# Shaping a nanobody against a Pleurocapsales growth inhibitor

A tyrosine on a helix is the only aromatic residue at this site on a growth inhibitor from Pleurocapsales. Around it lie a short hydrophobic strand and loops bearing prolines, lysines and aspartates. The binder is a 125-residue nanobody. All structures and binding effects described here come from computation, and none has been checked by experiment.

Target sequence: MNVQRGEIIRINLNPTSGREQQGKARPCLVISNSKFNHRRKMVIVLPITNTIKPKIKTLVPLPDNLSITGSVDTEQVRNLDLSDRWWKTTGVVLDQDLTDYMVGMLTTLLSC

Starting nanobody: DVQLVESGGGSVQAGGSLRLSCAASGKDSIIYGMGWFRQAPGKEREGVAAGLTYSPKTYYADSVKGRFTVSLDNAENTVYLQMNSLKPEDTALYYCAASLTPRTRLLSPSVWDYWGQGTQVTVSS

Predicted complex (target, then binder):
Amino acid sequence: MNVQRGEIIRINLNPTSGREQQGKARPCLVISNSKFNHRRKMVIVLPITNTIKPKIKTLVPLPDNLSITGSVDTEQVRNLDLSDRWWKTTGVVLDQDLTDYMVGMLTTLLSC
Amino acid sequence: DVQLVESGGGSVQAGGSLRLSCAASGKDSIIYGMGWFRQAPGKEREGVAAGLTYSPKTYYADSVKGRFTVSLDNAENTVYLQMNSLKPEDTALYYCAASLTPRTRLLSPSVWDYWGQGTQVTVSS
Repeated sequence: MNVQRGEIIRINLNPTSGREQQGKARPCLVISNSKFNHRRKMVIVLPITNTIKPKIKTLVPLPDNLSITGSVDTEQVRNLDLSDRWWKTTGVVLDQDLTDYMVGMLTTLLSC
Repeated sequence: DVQLVESGGGSVQAGGSLRLSCAASGKDSIIYGMGWFRQAPGKEREGVAAGLTYSPKTYYADSVKGRFTVSLDNAENTVYLQMNSLKPEDTALYYCAASLTPRTRLLSPSVWDYWGQGTQVTVSS
């Protein structure tokens, strides 16, 4: 499995419940490093939504010259088994500084 | 809405220094980039220096590299431009700009969402 940190992949997130981001082919930002992804056959991801709400700090808009549009939902982290889910690469890789920022936003939810 | 207020402009002799600052207000908006542009009479607005709130990377026009330094204070939503070894050709109205989206090509005027009113810098021989 050759999935890297900062890569956007499409993945079947279902089943989900309530306000969880859902979808059979949801674009997701991979935030787990390549060593983890390879050894565990897992990815830790943040889903991407079509919603753009500039006032919400945890909903970070994507750069506007990518083939994927929308915002990264840094609140809705998932750890997913790629060996048992449909997924596909998009070929888009975000700058690592921006990926670090996304992880930083998630971390604010985990700190006291 | 974001409001940008520049300060620090003025008159100086060639070889001197000035420091510009620009504070952004508008607590409903997250800023991902800030930068400086300038416009001399009869010329088009050009990018001078810019930075990103999430990256240490900075960007400079070739004409100012080595003389100007841009820096961001994310806690205060403020961008600074330290201008050293000033030349008469640096004389211009200097504008602050802010972006609400992560951007590339930061020295292009087209990627910026908000602009300040400008502060005059005059460098005499």

Residues are numbered sequentially along each chain, not by an antibody scheme. Mutations are always in the nanobody, and each mutant is built on and compared with the best design so far.

## 1. Y32->W/Y54->L

Y32->W/Y54->L is predicted to weaken binding greatly. In the starting nanobody, Y32 in CDR1 rests on target V60, P61 and Y101, while Y54 in CDR2 meets target D97, L98 and Y101. The mutant has no reliable bound structure. Resizing both rings may spoil the fit around the target's tyrosine, but their effects cannot be separated.

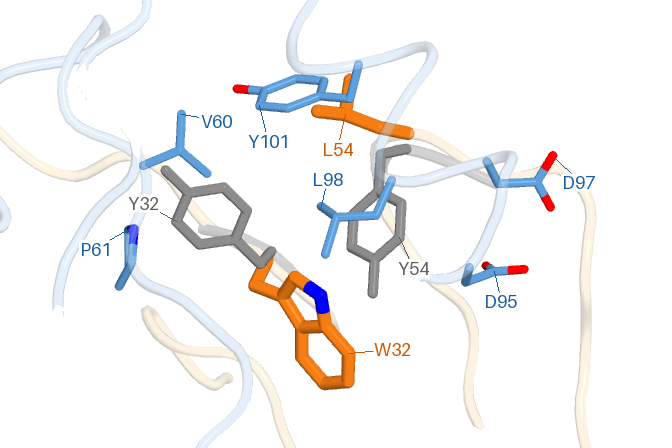
Y32->W/Y54->L is laid onto the earlier pose near target V60, P61, L98 and Y101, with old side chains gray, new ones orange and target residues blue. In every panel, a dashed line is a polar contact in that particular model; the text follows the consensus of the predictions, so the two can differ.

## 2. T101->I

With T101->I in CDR3, the modelled interface improves. The threonine only grazes target P61, L62 and P63, whereas isoleucine settles against P61. Trading a hydroxyl for more hydrocarbon probably suits the nonpolar proline ring. The mutation is carried forward.

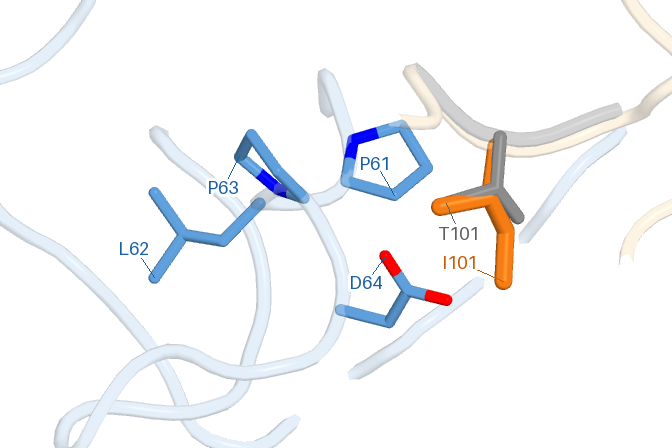
T101->I is shown with target P61, L62, P63 and D64.

## 3. V111->L

V111->L leaves predicted binding about the same. Both side chains at this CDR3 position merely brush target D64. Nanobody T104 gains backbone and side-chain hydrogen bonds to D64, yet these bring no net benefit, and valine stays.

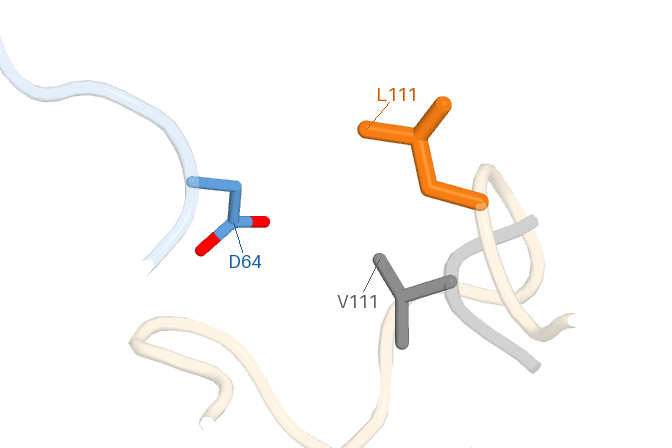
V111->L is shown beside target D64.

## 4. P56->I

The modelled interface is essentially no better or worse with P56->I. This CDR2 proline hardly reaches target D97, and isoleucine finds no lasting partner. Nanobody K57 loses its salt bridge to target D95, and nanobody P102 its contact with target P63, without evident cost. Proline is retained.

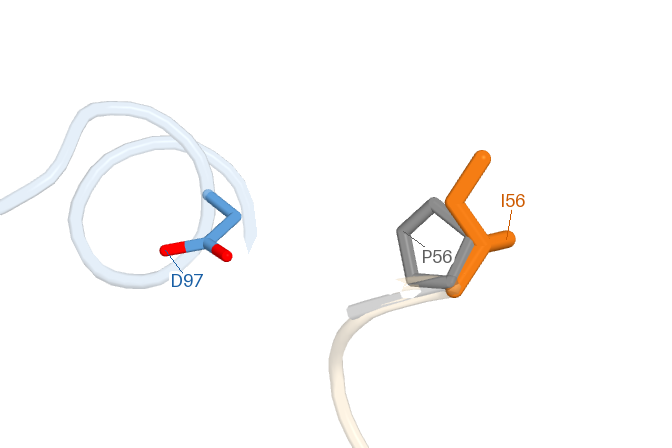
P56->I is shown beside target D97.

## 5. Y32->F

Y32->F has little effect on predicted binding. Phenylalanine covers target V60, P61 and Y101 just as tyrosine does, although the backbone hydrogen bond from nanobody I30 to target P54 disappears. The hydroxyl therefore seems dispensable when the ring remains. With nothing gained, the design keeps tyrosine.

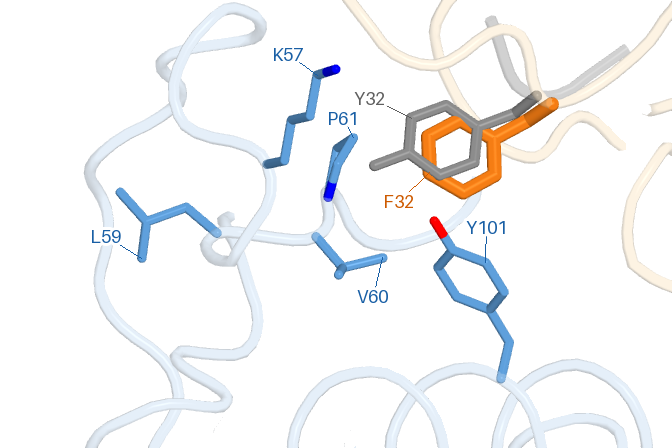
Y32->F is shown with target K57, L59, V60, P61 and Y101.

## 6. D28->T/I30->V

Together, D28->T/I30->V are predicted to strengthen binding. In CDR1, threonine still lies against target K55 but gives up the aspartate's salt bridge to it. Valine preserves isoleucine's contact with target K57 and its backbone hydrogen bond to target P54. The contacts do not explain the gain, and neither mutation can be credited alone. Both are carried forward.

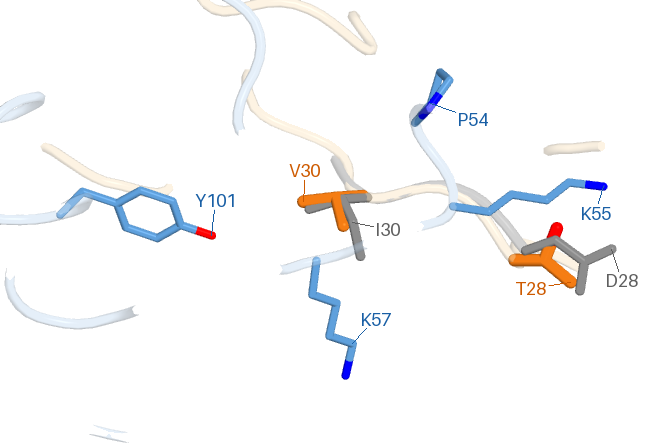
D28->T/I30->V is shown with target P54, K55, K57 and Y101.

## 7. V30->W/P102->Q

The modelled interface deteriorates sharply with V30->W/P102->Q. Before the change, nanobody V30 sits by target P54 and K57, and P102 in CDR3 nestles against target P61, P63 and L98. Afterwards, no dependable pose emerges. Tryptophan may crowd the first spot, or polar, flexible glutamine may fit the second poorly. Neither is kept.

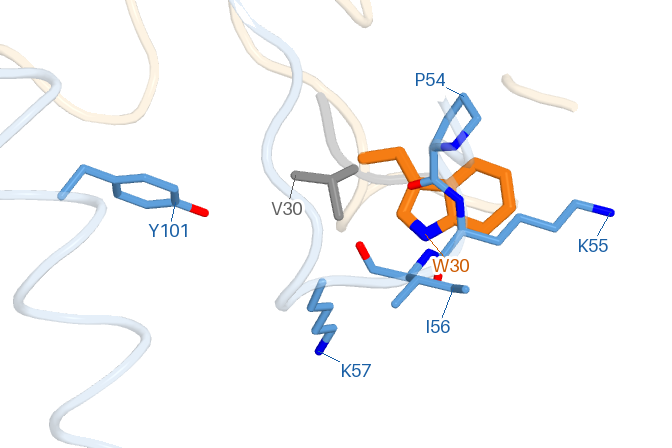
V30->W is laid onto the earlier pose near target P54, K55 and K57.

## 8. R103->T

R103->T is predicted to strengthen binding. In CDR3, arginine's salt bridge to target D64 gives way to a hydrogen bond from threonine. Nanobody R105 now forms a salt bridge with D64, while nanobody I101 and P102 gain contacts with target D64 and L62, respectively. The pairing of nanobody K57 with target D95 is lost.

The shorter side chain plausibly lets the loop sit closer while a neighbour supplies the positive charge. This mutant becomes the best design so far.

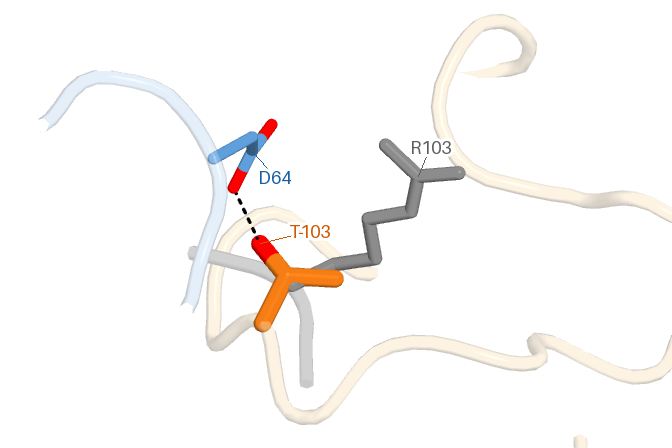
R103->T is shown beside target D64.

## 9. Y54->H/S55->N

A large loss of binding is predicted for Y54->H/S55->N. In CDR2, Y54 lies across target D97, L98 and Y101, and S55 hydrogen-bonds to D97. The mutant cannot be placed on the target with confidence. Histidine offers less nonpolar surface, and asparagine may be too long for serine's bond, so either could contribute. The pair is dropped.

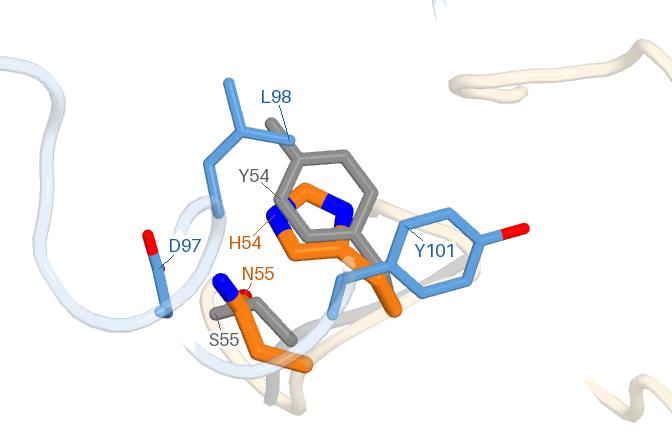
Y54->H/S55->N is laid onto the earlier pose near target D97, L98 and Y101.

## 10. S29->D

With S29->D in CDR1, the modelled interface deteriorates. Aspartate keeps serine's contact with target P54 and adds a salt bridge to target K55, so the contacts alone do not account for the decline. Stripping water from a carboxylate beside proline may cost more than an exposed ion pair returns. Serine stays.

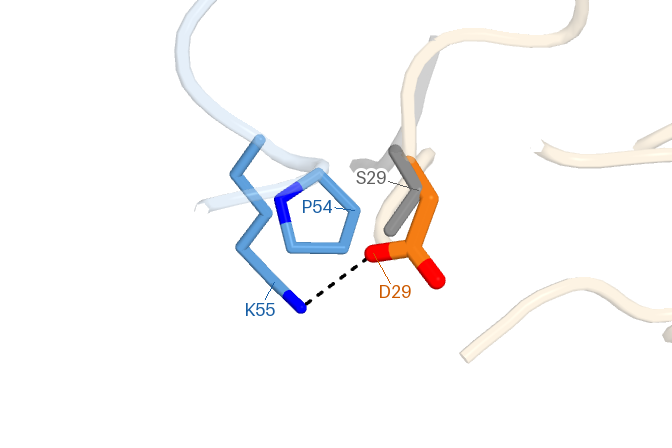
S29->D is shown with target P54 and K55.

## 11. R105->G

R105->G is predicted to weaken binding severely. This CDR3 arginine pairs with target D64 and leans on target N65, and with glycine no trustworthy complex is found. Removing the side chain eliminates the charge pairing and may also loosen the loop. Arginine is retained.

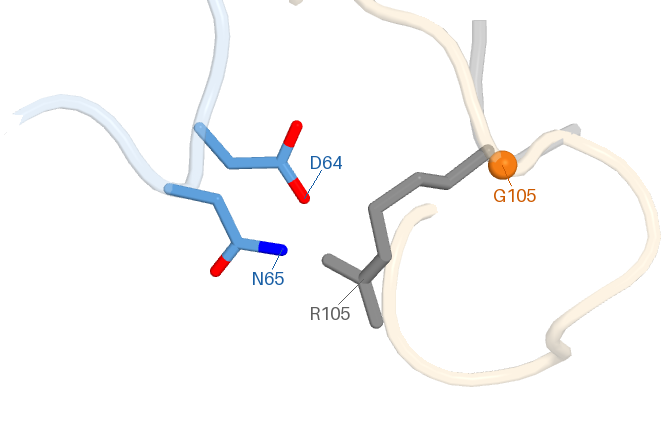
R105->G is laid onto the earlier pose near target D64 and N65.

## 12. V30->Y

Predicted binding falls steeply with V30->Y. Tyrosine touches target P54, K55 and K57 and hydrogen-bonds to the backbone of P54 and K55, replacing valine's backbone-to-backbone bond with P54. Nanobody S29 shifts from target P54 to K57, nanobody T28 leaves target K55, and nanobody L100 leaves P54. The bulky ring apparently makes its contacts at its neighbours' expense, and valine stays.

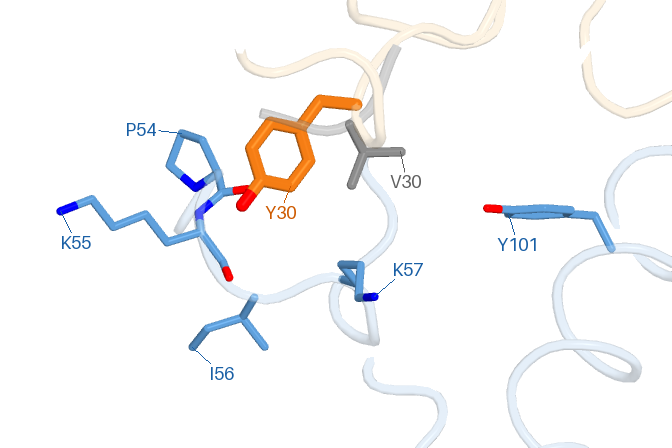
V30->Y is shown with target P54, K55 and K57.

## 13. Y32->L

Y32->L makes the modelled interface deteriorate markedly. Leucine still reaches target Y101 but loses target V60 and P61. In CDR1, T28 parts from target K55, while S29 and the V30 backbone part from target P54.

New contacts, from nanobody D1 and V30 to target K55 and from nanobody K57 to target D95, do not compensate. Since phenylalanine is tolerated, a flat ring seems to matter beyond hydrophobicity alone. Tyrosine remains.

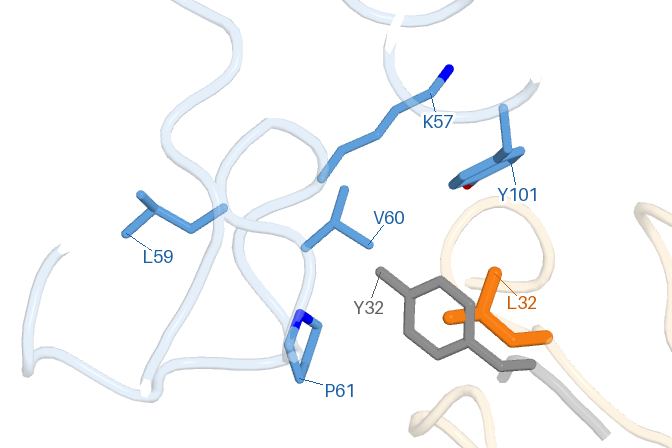
Y32->L is shown with target V60, P61 and Y101.

## 14. P102->F

P102->F is expected to weaken binding greatly. The nanobody's proline fits among target P61, L62, P63 and L98, whereas the phenylalanine mutant has no convincing bound arrangement. Both residues are nonpolar, so proline's compact shape or its restraint on the CDR3 backbone probably matters. Proline is kept.

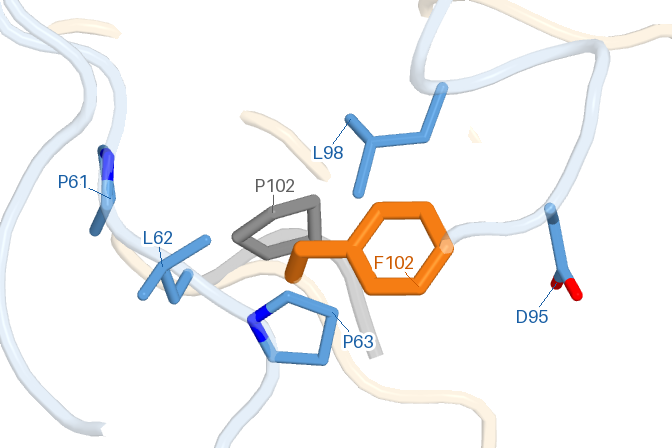
P102->F is shown with target P61, L62, P63 and L98.

## 15. L100->S

The modelled interface deteriorates substantially with L100->S. Leucine in CDR3 rests on target P54, but serine only skims target P61, and nanobody P102 loses touch with target L62. A short polar side chain likely leaves the proline uncovered and the loop less well supported. Leucine stays.

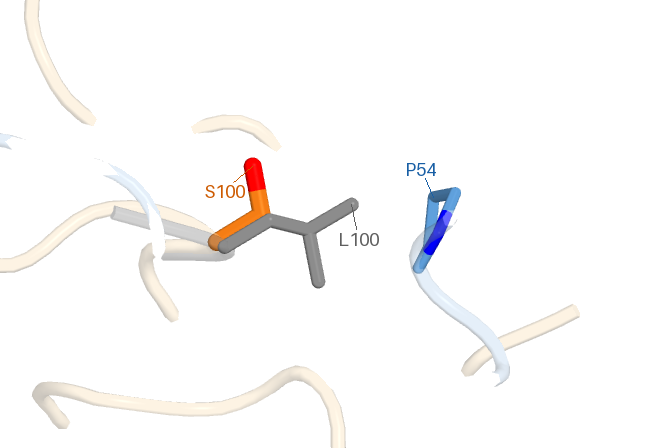
L100->S is shown beside target P54.

## 16. Y32->I/Y54->R

For Y32->I/Y54->R, the prediction is far weaker binding. The mutant removes both nanobody rings that meet target Y101, one also covering target V60 and P61 and the other target D97 and L98, and no reliable pose remains. Arginine could in principle pair with D97, but nothing here supports that. Neither mutation is adopted.

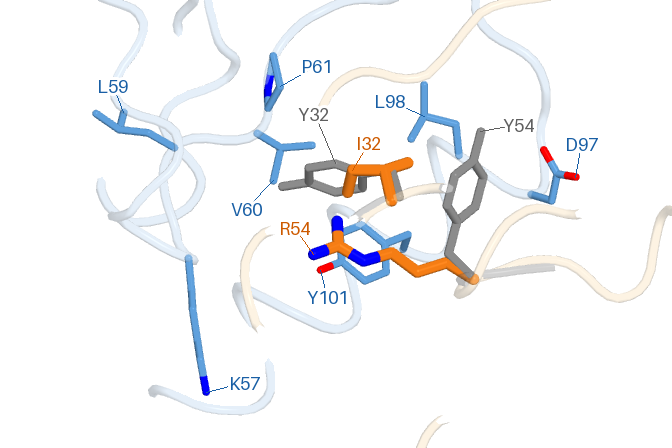
Y32->I/Y54->R is laid onto the earlier pose near target V60, P61, D97, L98 and Y101.

## 17. Y32->I

On its own, Y32->I is predicted to weaken binding greatly. Like leucine, isoleucine holds target Y101 but lets go of V60 and P61. Nanobody T28, S29 and the V30 backbone lose the same contacts as with leucine, while nanobody D1 and V30 move onto target K55. This mutation thus suffices for a large loss without Y54->R, again suggesting a need for the ring. It is discarded.

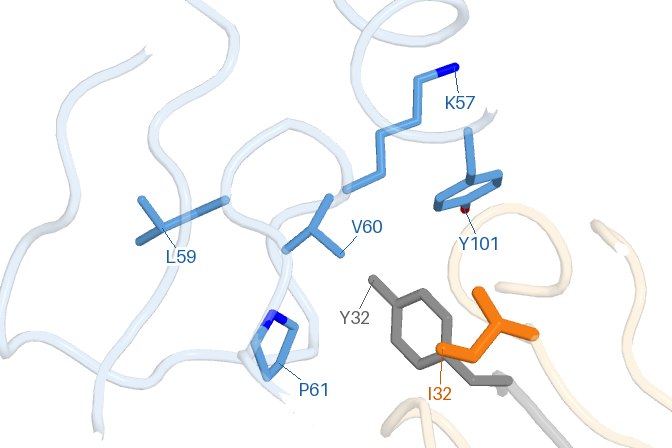
Y32->I is shown with target V60, P61 and Y101.

## 18. V30->M/Y54->T

V30->M/Y54->T brings a steep drop in predicted binding. Nanobody V30 normally adjoins target P54 and K57, and nanobody Y54 spans target D97, L98 and Y101. The mutant's position on the target is uncertain. Methionine may be too long, or threonine too small to cover the helix, and the pair is not kept.

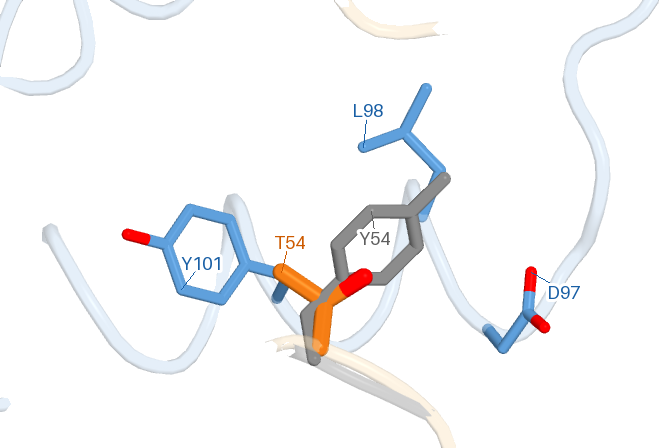
Y54->T is laid onto the earlier pose near target D97, L98 and Y101.

## What the target asks of a binder

The best design overall is mutant 8, carrying D28->T/I30->V/T101->I/R103->T. Its interface is modelled with confidence, and it is predicted to bind far more strongly than the starting nanobody.

Final nanobody: DVQLVESGGGSVQAGGSLRLSCAASGKTSVIYGMGWFRQAPGKEREGVAAGLTYSPKTYYADSVKGRFTVSLDNAENTVYLQMNSLKPEDTALYYCAASLIPTTRLLSPSVWDYWGQGTQVTVSS

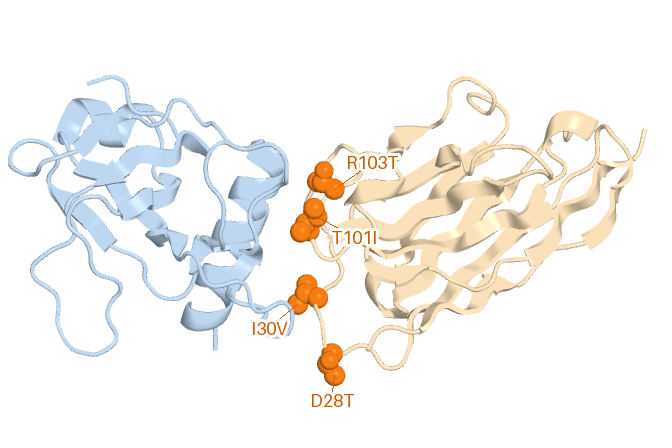
The whole final complex shows the target in pale blue and the nanobody in pale orange, with side chains that differ from the start as orange spheres.

The predictions favor tyrosine or phenylalanine at nanobody position 32, over target V60, P61 and Y101. They also support keeping nanobody Y54 on the helix, although it is never mutated alone. Beside it, nanobody S55 and K57 offer a hydrogen bond and a salt bridge to target D97.

In CDR3, the models prefer nonpolar L100 and I101 against target P54 and P61, respectively, and compact P102 in the patch from target P61 to P63 and L98. Target D64 is best met by a short hydrogen-bonding side chain at nanobody position 103, with arginine at 105. In CDR1, they favor small, uncharged T28, S29 and V30 along the target loop from P54 to K57.

They argue against bulky rings at nanobody positions 30 and 102, aliphatic replacements at 32, aspartate at 29, and trimming L100 or R105 to very small residues. An extra salt bridge or hydrogen bond is no guarantee of stronger predicted binding: on this surface, the fit of the whole loop appears to count for more.